Target, the flagellar protein FliT from a Gammaproteobacteria bacterium: MDSIARQHQWQAILQMTEQLQQLSVDESWQAMNELGARRQAGLEDFFAVPVSLKEAEEVAAGIQQILQSDQRLINRGRAHQAEMSDAVKKISGTRQAIRAYTHIHTTPT

Starting antibody Fv: VH: EVKLVESGEGLVKPGGSLKLSCAASGFTFSKYIMSWVRQTPEKRLDWVAYIDQDGSEKYYADTVKGRFTISRDNARNTLYLQMSSLKSEDTAMYYCTRNPRNPSDASREVWGTGTTVTVSS VL: DIVMTQSQKFMSTSVGDRVSVTCKASQNIGYSVAWYQQKSGQSPKVVIYSADLRNSGVPDRFTGSGSGTDFTLTISNVQSEDLAEYFCHQFKTSPSTFGGGTKLEIK

Folding the sequences together gives this model.
Amino acid sequence: MDSIARQHQWQAILQMTEQLQQLSVDESWQAMNELGARRQAGLEDFFAVPVSLKEAEEVAAGIQQILQSDQRLINRGRAHQAEMSDAVKKISGTRQAIRAYTHIHTTPT
Amino acid sequence: EVKLVESGEGLVKPGGSLKLSCAASGFTFSKYIMSWVRQTPEKRLDWVAYIDQDGSEKYYADTVKGRFTISRDNARNTLYLQMSSLKSEDTAMYYCTRNPRNPSDASREVWGTGTTVTVSS
Amino acid sequence: DIVMTQSQKFMSTSVGDRVSVTCKASQNIGYSVAWYQQKSGQSPKVVIYSADLRNSGVPDRFTGSGSGTDFTLTISNVQSEDLAEYFCHQFKTSPSTFGGGTKLEIK
């Protein structure tokens, strides 16, 4: 039962990541900041528990999707410097944290 | 195309047994958590059971625990529900469901078309 | 178990109107709710995930809102094809549980 709840948590994080892309295209920077903060809290909750071997491949694939999506958000924010928002800065910080978790929690040994 | 097709519908007497099957196609079956959900004639949705990717973890609703067994055959892409000691309150449409998984279908939970179980004297 | 309560079992509305379906959780579940639409003779399908995230292919007249214990599915500019039963579903803790459903009638 816990594995279903974790899968839903992860799915929600990925859907928030897709919505952040759409908000970036729409240049809705305030909404991006709010959704980015919500996703950050979700990521912290999810990674408070170690990633198990059974979920590792799925989580690793999702991390790559998040990192690629976040890089596009960062590039777009830099291209529109006058409208850069806290959401872009938070996404940059989240990307660094996710990469640290990937090295520690998802690398097979 | 992702498809889930349930079978094994039946009319059984109380105390009887029935086995449902769900044939999966269009995706790598062994990578997904699978579930059974039922809908009563009153349209109430009840979760019944789930099974993890390799079948090593199985979970049941309290109302079916000890009477129902979920299983999977990853070589045949098939999910099963063995039902025993059936009661009238088990009468429902039974759906096979595929839980969401990244990256290709992250936004989509998939439901089958359902199969009917009727428990009646 | 977390009890999901949809206090209105039936709602009647007209094309073009705005309708809100409510759902209350027996404890704080954050954003861990999905909304399902079930049309007659069909299996349920998710329209809103994680309280307010619209699934692909769902019209933008469907919006979800709320967090914690109180959740709302709002359908603006209701269309005749929105005739369906609507369920909330929590996935915060096992066992996952559904609301009793709200049947929307279009008149």

The site is mostly helical. It runs from Asp2 to Gln19 and takes in Leu35, Arg38 and a stretch from Lys54 to Gln65. Numbering is sequential along each chain. Antibody residues carry a VH or VL label, and unlabelled residues belong to FliT. All structures and outcomes here are computed predictions, not measurements, and real binding may differ.

## Variant 1

When VH N99L and S107N enter the starting design, predicted binding improves greatly. The start has no reliable placement on FliT, but now VH Leu99 rests against Ile4 and VH Asn107 against Gln15. Pairing two hydrophobic side chains plausibly helps seat CDR-H3, though neither mutation is tested alone. This becomes the current lead.

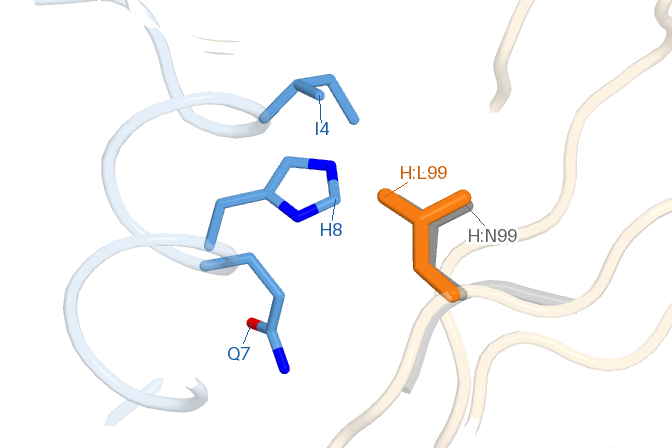
VH N99L beside Ile4, Gln7 and His8, with the old side chain gray, the new one orange and target residues blue. Here and below, any dashes link polar atoms that lie close in one sampled model; the discussion ignores those that don't recur across predictions.

## Variant 2

The predicted outcome for VH P100S, against the current lead, is a wash. Both residues touch Gln11 and make a backbone hydrogen bond to Gln7. Serine adds a hydrogen bond to Gln11 without evident benefit, so proline stays.

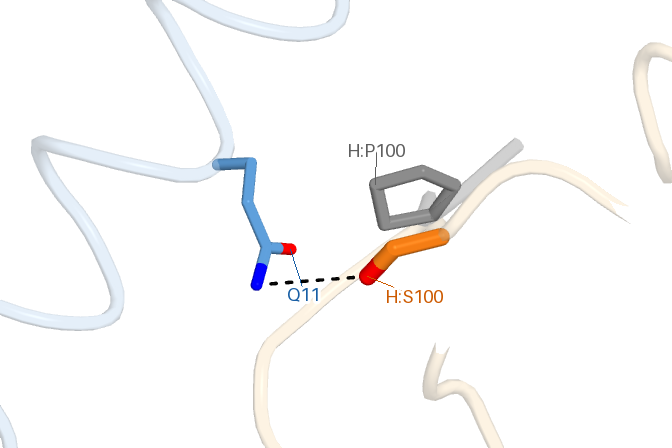
VH P100S beside Gln11.

## Variant 3

VH I33V and Y59L with VL Y49F and L53R: expected to bind far more loosely than the current lead. The antibody no longer docks convincingly. In the lead, VH Ile33 meets Ile4, VH Tyr59 grazes Ser3, VL Tyr49 hydrogen-bonds to His8, and VL Leu53 lies against Gln15, Met16 and Gln19. Removing the VL Tyr49 hydroxyl or putting a charge beside Met16 could each be costly.

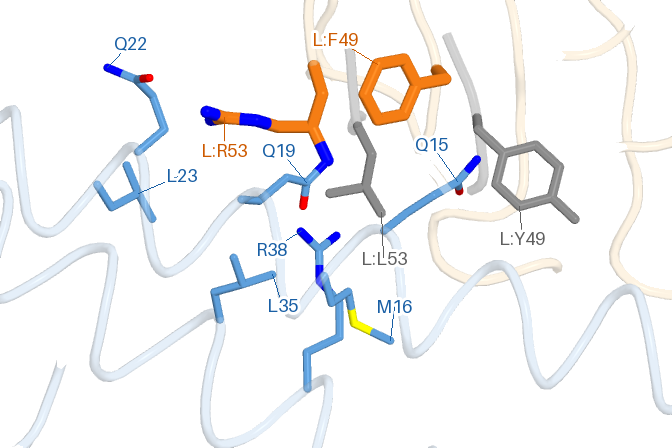
VL L53R and Y49F with Gln15, Met16, Gln19 and Arg38.

## Variant 4

I'd call VH Y59D and L99F with VL R54I and N55G a predicted loser. VH Phe99 extends from Ile4 to Gln7 and His8, but VH Asp59 puts a negative charge near Asp2, and VL Gly55 gives up a hydrogen bond to Gln15. Those costs may outweigh the added packing.

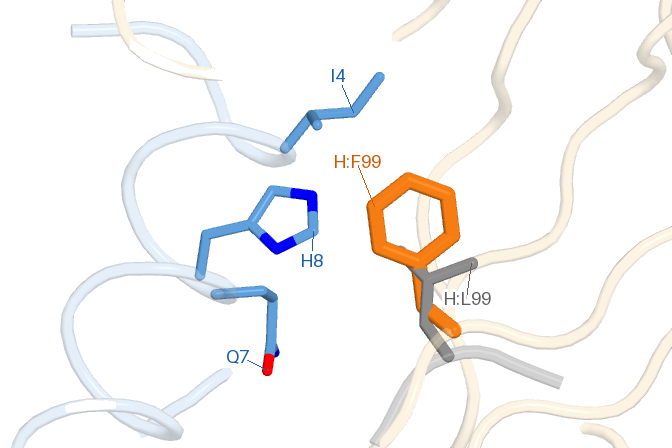
VH L99F beside Ile4, Gln7 and His8.

## Variant 5

For VH R101F and R108D with VL F91S, modelled binding deteriorates. VH Phe101 gains a backbone hydrogen bond to Gln11 but forfeits arginine's salt bridge to Glu57. VL Ser91 still touches His8, yet VL Tyr49 loses its hydrogen bonds there. Either loss could matter.

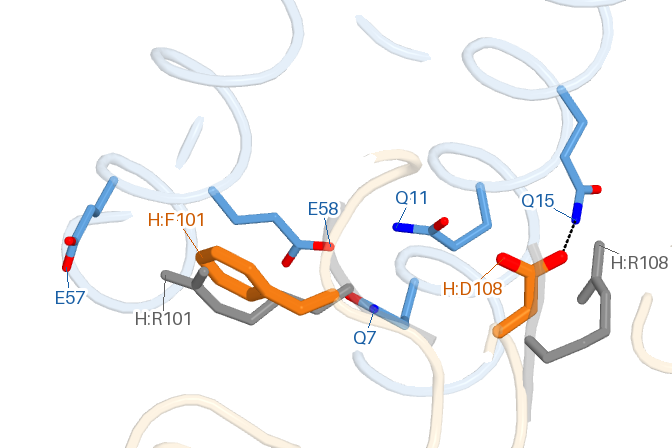
VH R101F and R108D with Gln11, Gln15, Glu57 and Glu58.

## Variant 6

The outcome of VH P103S is a predicted gain in binding. Proline's packing against Leu14 and Gln65 gives way to glancing contacts, while VH Arg108 picks up a salt bridge to Glu18. Serine may free the loop to settle differently. The mutation is kept.

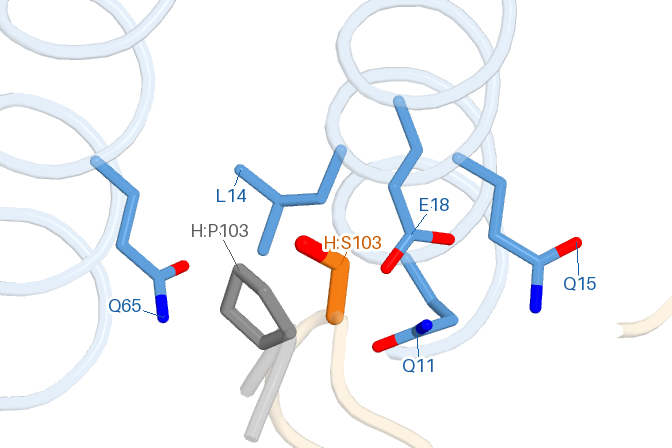
VH P103S with Leu14, Glu18 and Gln65.

## Variant 7

When VH Y32V and R101S and VL N55H are introduced, computed binding improves. VH Ser101 hydrogen-bonds to Glu58, replacing a salt bridge. VH Leu99 now reaches His8 and VH Asn102 bonds to Gln11, although the Glu18 bridge disappears. VH Val32 makes no lasting contact and VL His55 only brushes Gln15. A smaller residue at VH 101 may let the loop fit better, and all three mutations carry forward.

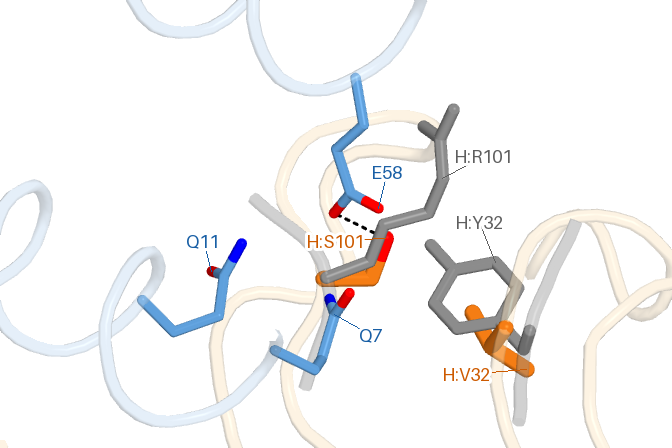
VH R101S and Y32V with Gln7, Gln11 and Glu58.

## Variant 8

Compared with the current lead, VL Y49I is a predicted loss. This framework tyrosine hydrogen-bonds to both the backbone and side chain of His8 and leans on Ala12 and Gln15. Isoleucine keeps only Gln15, suggesting that tyrosine's reach and hydroxyl matter. The salt bridge from VH Lys31 to Glu57 also goes.

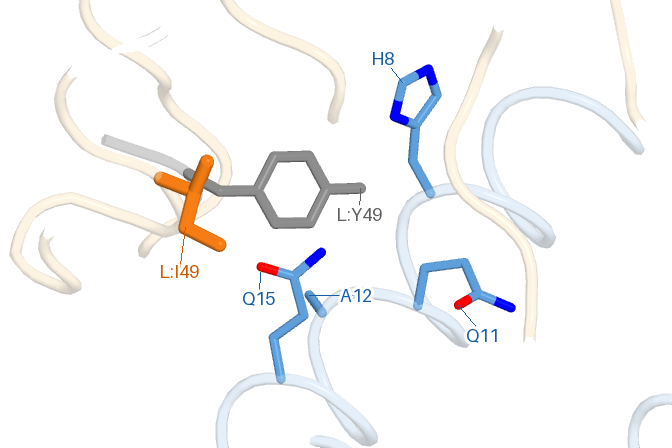
VL Y49I beside His8, Ala12 and Gln15.

## Variant 9

VH L99N and N107K with VL H55S: predicted to be looser than the current lead. VH Asn99 trades leucine's His8 contact for Ile4 and a hydrogen bond to Gln7. VH Lys107 swaps a backbone bond to Gln15 for a salt bridge to Glu18, while VH Lys31 loses Glu57. The new polar contacts apparently fail to compensate.

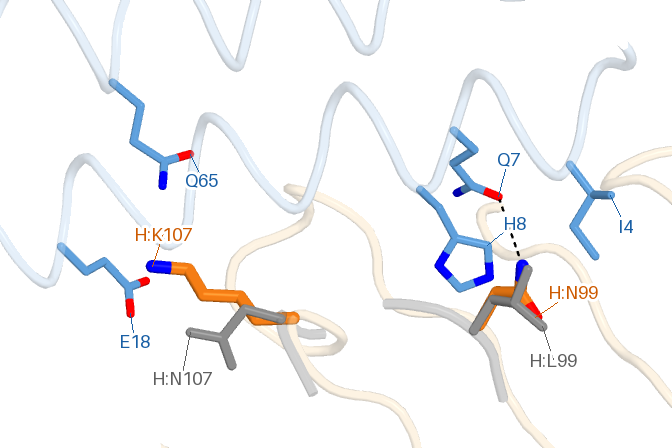
VH L99N and N107K with Ile4, Gln7, His8 and Glu18.

## Variant 10

I'd call VH D52Y and S103R with VL Y31E a setback for predicted binding. VH Tyr52 touches Lys54 but cannot reproduce aspartate's salt bridge. VH Arg103 pairs with Glu57 as VH Lys31 lets go, and VL Glu31 touches Arg38 without forming a bridge. Lost charge pairing at Lys54 is a plausible cause.

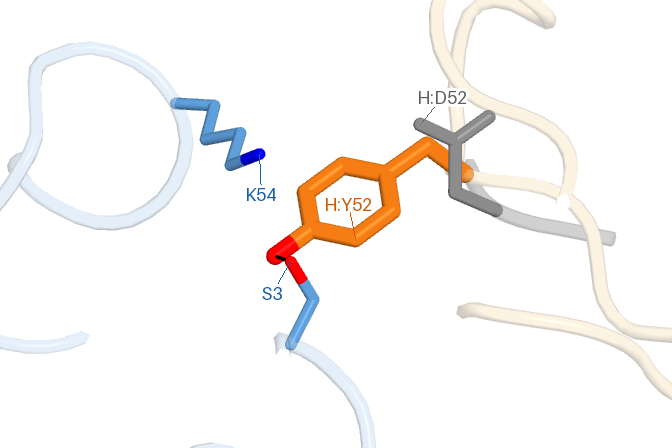
VH D52Y beside Ser3 and Lys54.

## Variant 11

For VH D52P with VL Y49R, binding is expected to deteriorate sharply. VH Pro52 abandons the Lys54 salt bridge, and VL Arg49 merely grazes His8 where tyrosine made hydrogen bonds. VL Ser50 also loses a bond to Arg38. Weakening several anchors at once may explain the size of the drop.

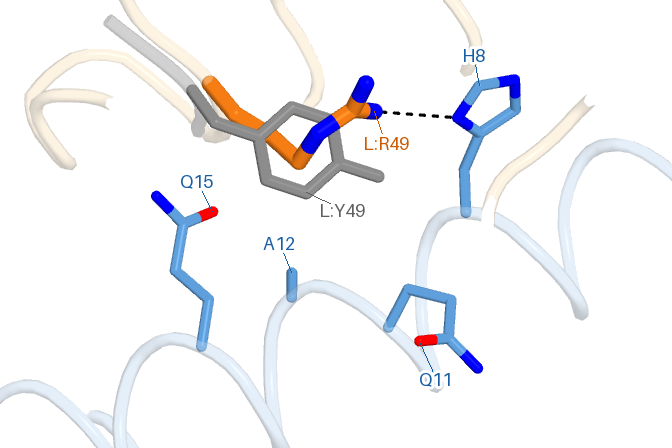
VL Y49R beside His8, Gln11, Ala12 and Gln15.

## Variant 12

The outcome of VH S104V, D105T and A106P with VL P95L is a gain in modelled binding. None of these positions holds a stable target contact, before or after. Elsewhere, VH Tyr59 meets Asp2, VH Asn107 hydrogen-bonds to Gln11, and VL Ser94 meets Ile4. The benefit looks indirect, perhaps through loop shape. All four join the current lead.

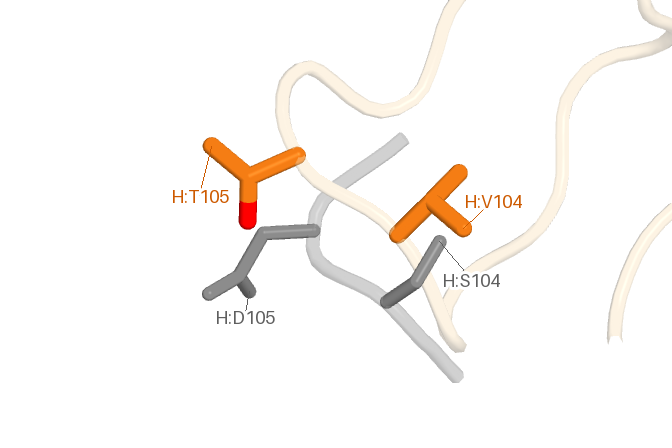
VH S104V and D105T, with no target residue close enough to draw.

## Variant 13

When VH V104S and N107G and VL K92R are introduced, predicted binding holds steady. VH Gly107 drops the Gln11 hydrogen bond, possibly offset by new bonds from VH Ser103 to Glu58. VH 104 stays off the target and VL 92 still skims Ala5. The current lead is unchanged.

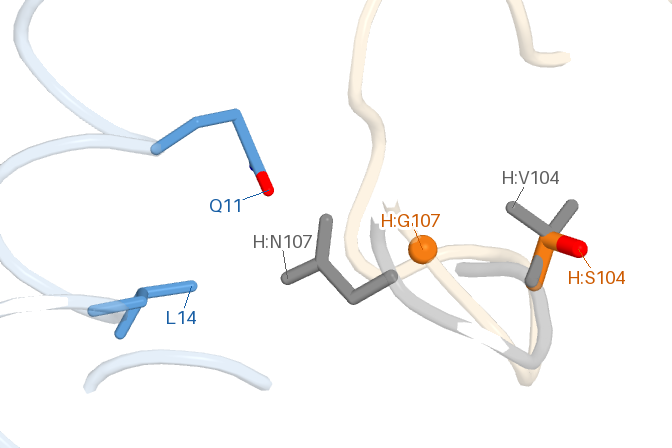
VH N107G and V104S with Gln11 and Leu14.

## Variant 14

Against the current lead, VH I33T, S101A and N102S with VL S94Q give a large predicted loss. VH Thr33 bonds to Gln7 but leaves Ile4, which VL Gln94 also ceases to touch. VH Ala101 lacks the hydroxyl that bonded to Glu58. VH Ser102 keeps Glu58 and adds Gln65, but loses Gln11 and Leu14. The damage may well be shared.

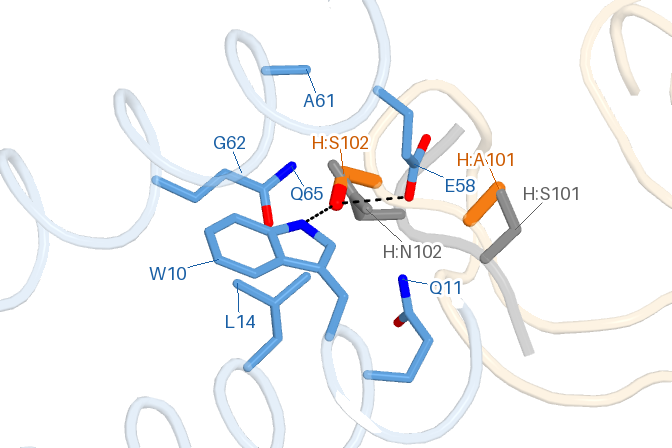
VH N102S and S101A with Gln11, Leu14, Glu58 and Gln65.

## Variant 15

VH S101Y alone: expected to be looser than the current lead. Tyrosine rests against Glu58 without serine's hydrogen bond, and VH Glu57 loses its salt bridge to the target's Lys54. This position seems to prefer a compact hydrogen-bond donor.

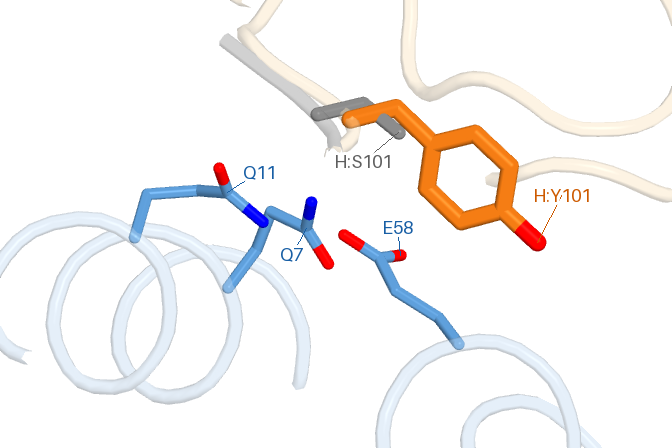
VH S101Y beside Gln7, Gln11 and Glu58.

## Variant 16

I'd call VH S101I with N107G a heavy predicted loser. Their hydrogen bonds to Glu58 and Gln11 vanish, and VH Leu99 and Pro100 come off His8. Since VH N107G is tolerated in variant 13, isoleucine is the likelier culprit, although the accompanying mutations differ.

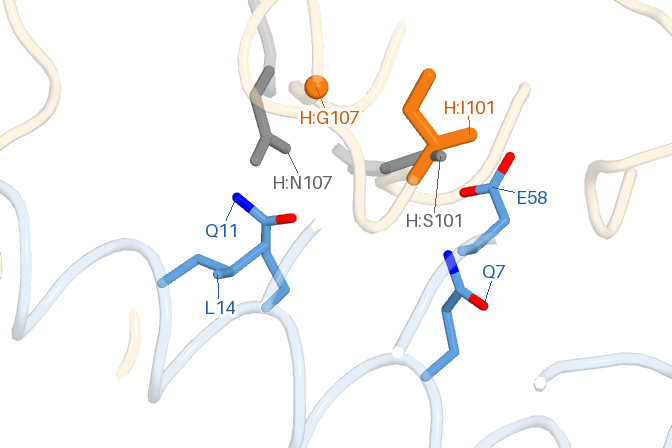
VH S101I and N107G with Gln7, Gln11 and Glu58.

## Variant 17

For VH K31R and Y59N with VL Y31W and D52Y, computed binding falls steeply. VH Arg31 loses the Glu57 salt bridge, and VH Asn59 leaves Asp2 and Ile4. VL Trp31 shifts from Arg38 to Met16. VL Tyr52 replaces a salt bridge to Arg38 with simple packing, and VL Ser50 loses its bonds there. Depriving two charged target residues of partners probably contributes.

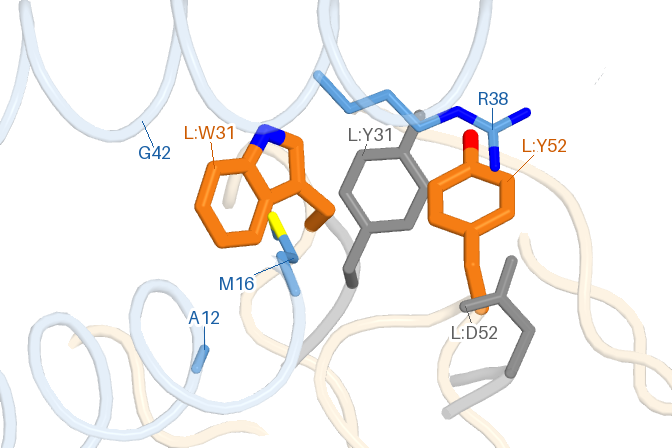
VL Y31W and D52Y with Ala12, Met16 and Arg38.

## What FliT wants from a binder

The best design is variant 12, predicted to bind far better than the start and with a confidently modelled interface. It carries VH Y32V, N99L, R101S, P103S, S104V, D105T, A106P and S107N, plus VL N55H and P95L.

Its sequence: VH: EVKLVESGEGLVKPGGSLKLSCAASGFTFSKVIMSWVRQTPEKRLDWVAYIDQDGSEKYYADTVKGRFTISRDNARNTLYLQMSSLKSEDTAMYYCTRLPSNSVTPNREVWGTGTTVTVSS VL: DIVMTQSQKFMSTSVGDRVSVTCKASQNIGYSVAWYQQKSGQSPKVVIYSADLRHSGVPDRFTGSGSGTDFTLTISNVQSEDLAEYFCHQFKTSLSTFGGGTKLEIK

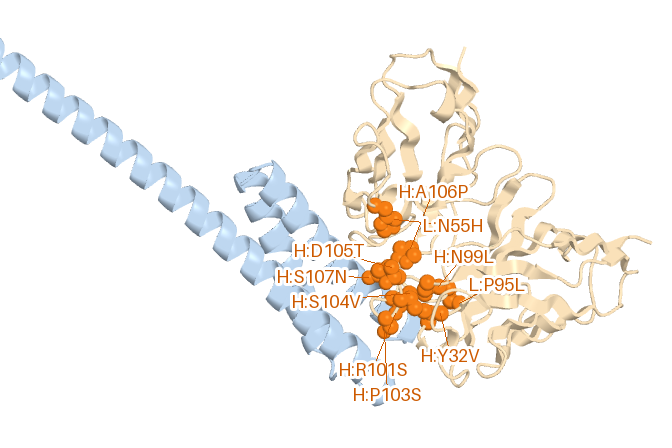
The final complex, with FliT pale blue, the antibody pale orange and side chains that differ from the start as orange spheres.

Single mutations give the clearest lessons. The predictions favor tyrosine at VL 49 to hydrogen-bond with His8, a small donor such as serine at VH 101 for Glu58, and serine over proline at VH 103.

With less certainty, combined mutations favor hydrophobic or aromatic packing from VH Ile33 and Tyr59 around Ile4, and from VH Leu99 and VL Phe91 at His8. VL Leu53 covers Met16, while the polar VH Asn102 links Gln11 and Glu58. Opposite charges complete the interface: VH Asp52, Asp54 and Glu57 around the target's Lys54, VH Lys31 at the target's Glu57, and VL Asp52 at the target's Arg38.

The predictions argue against bulky residues at VH 101, an acid near Asp2, and removing the partners of Lys54 or Arg38. They also reward attention to loop positions that make no direct contact, which may help the others reach the target.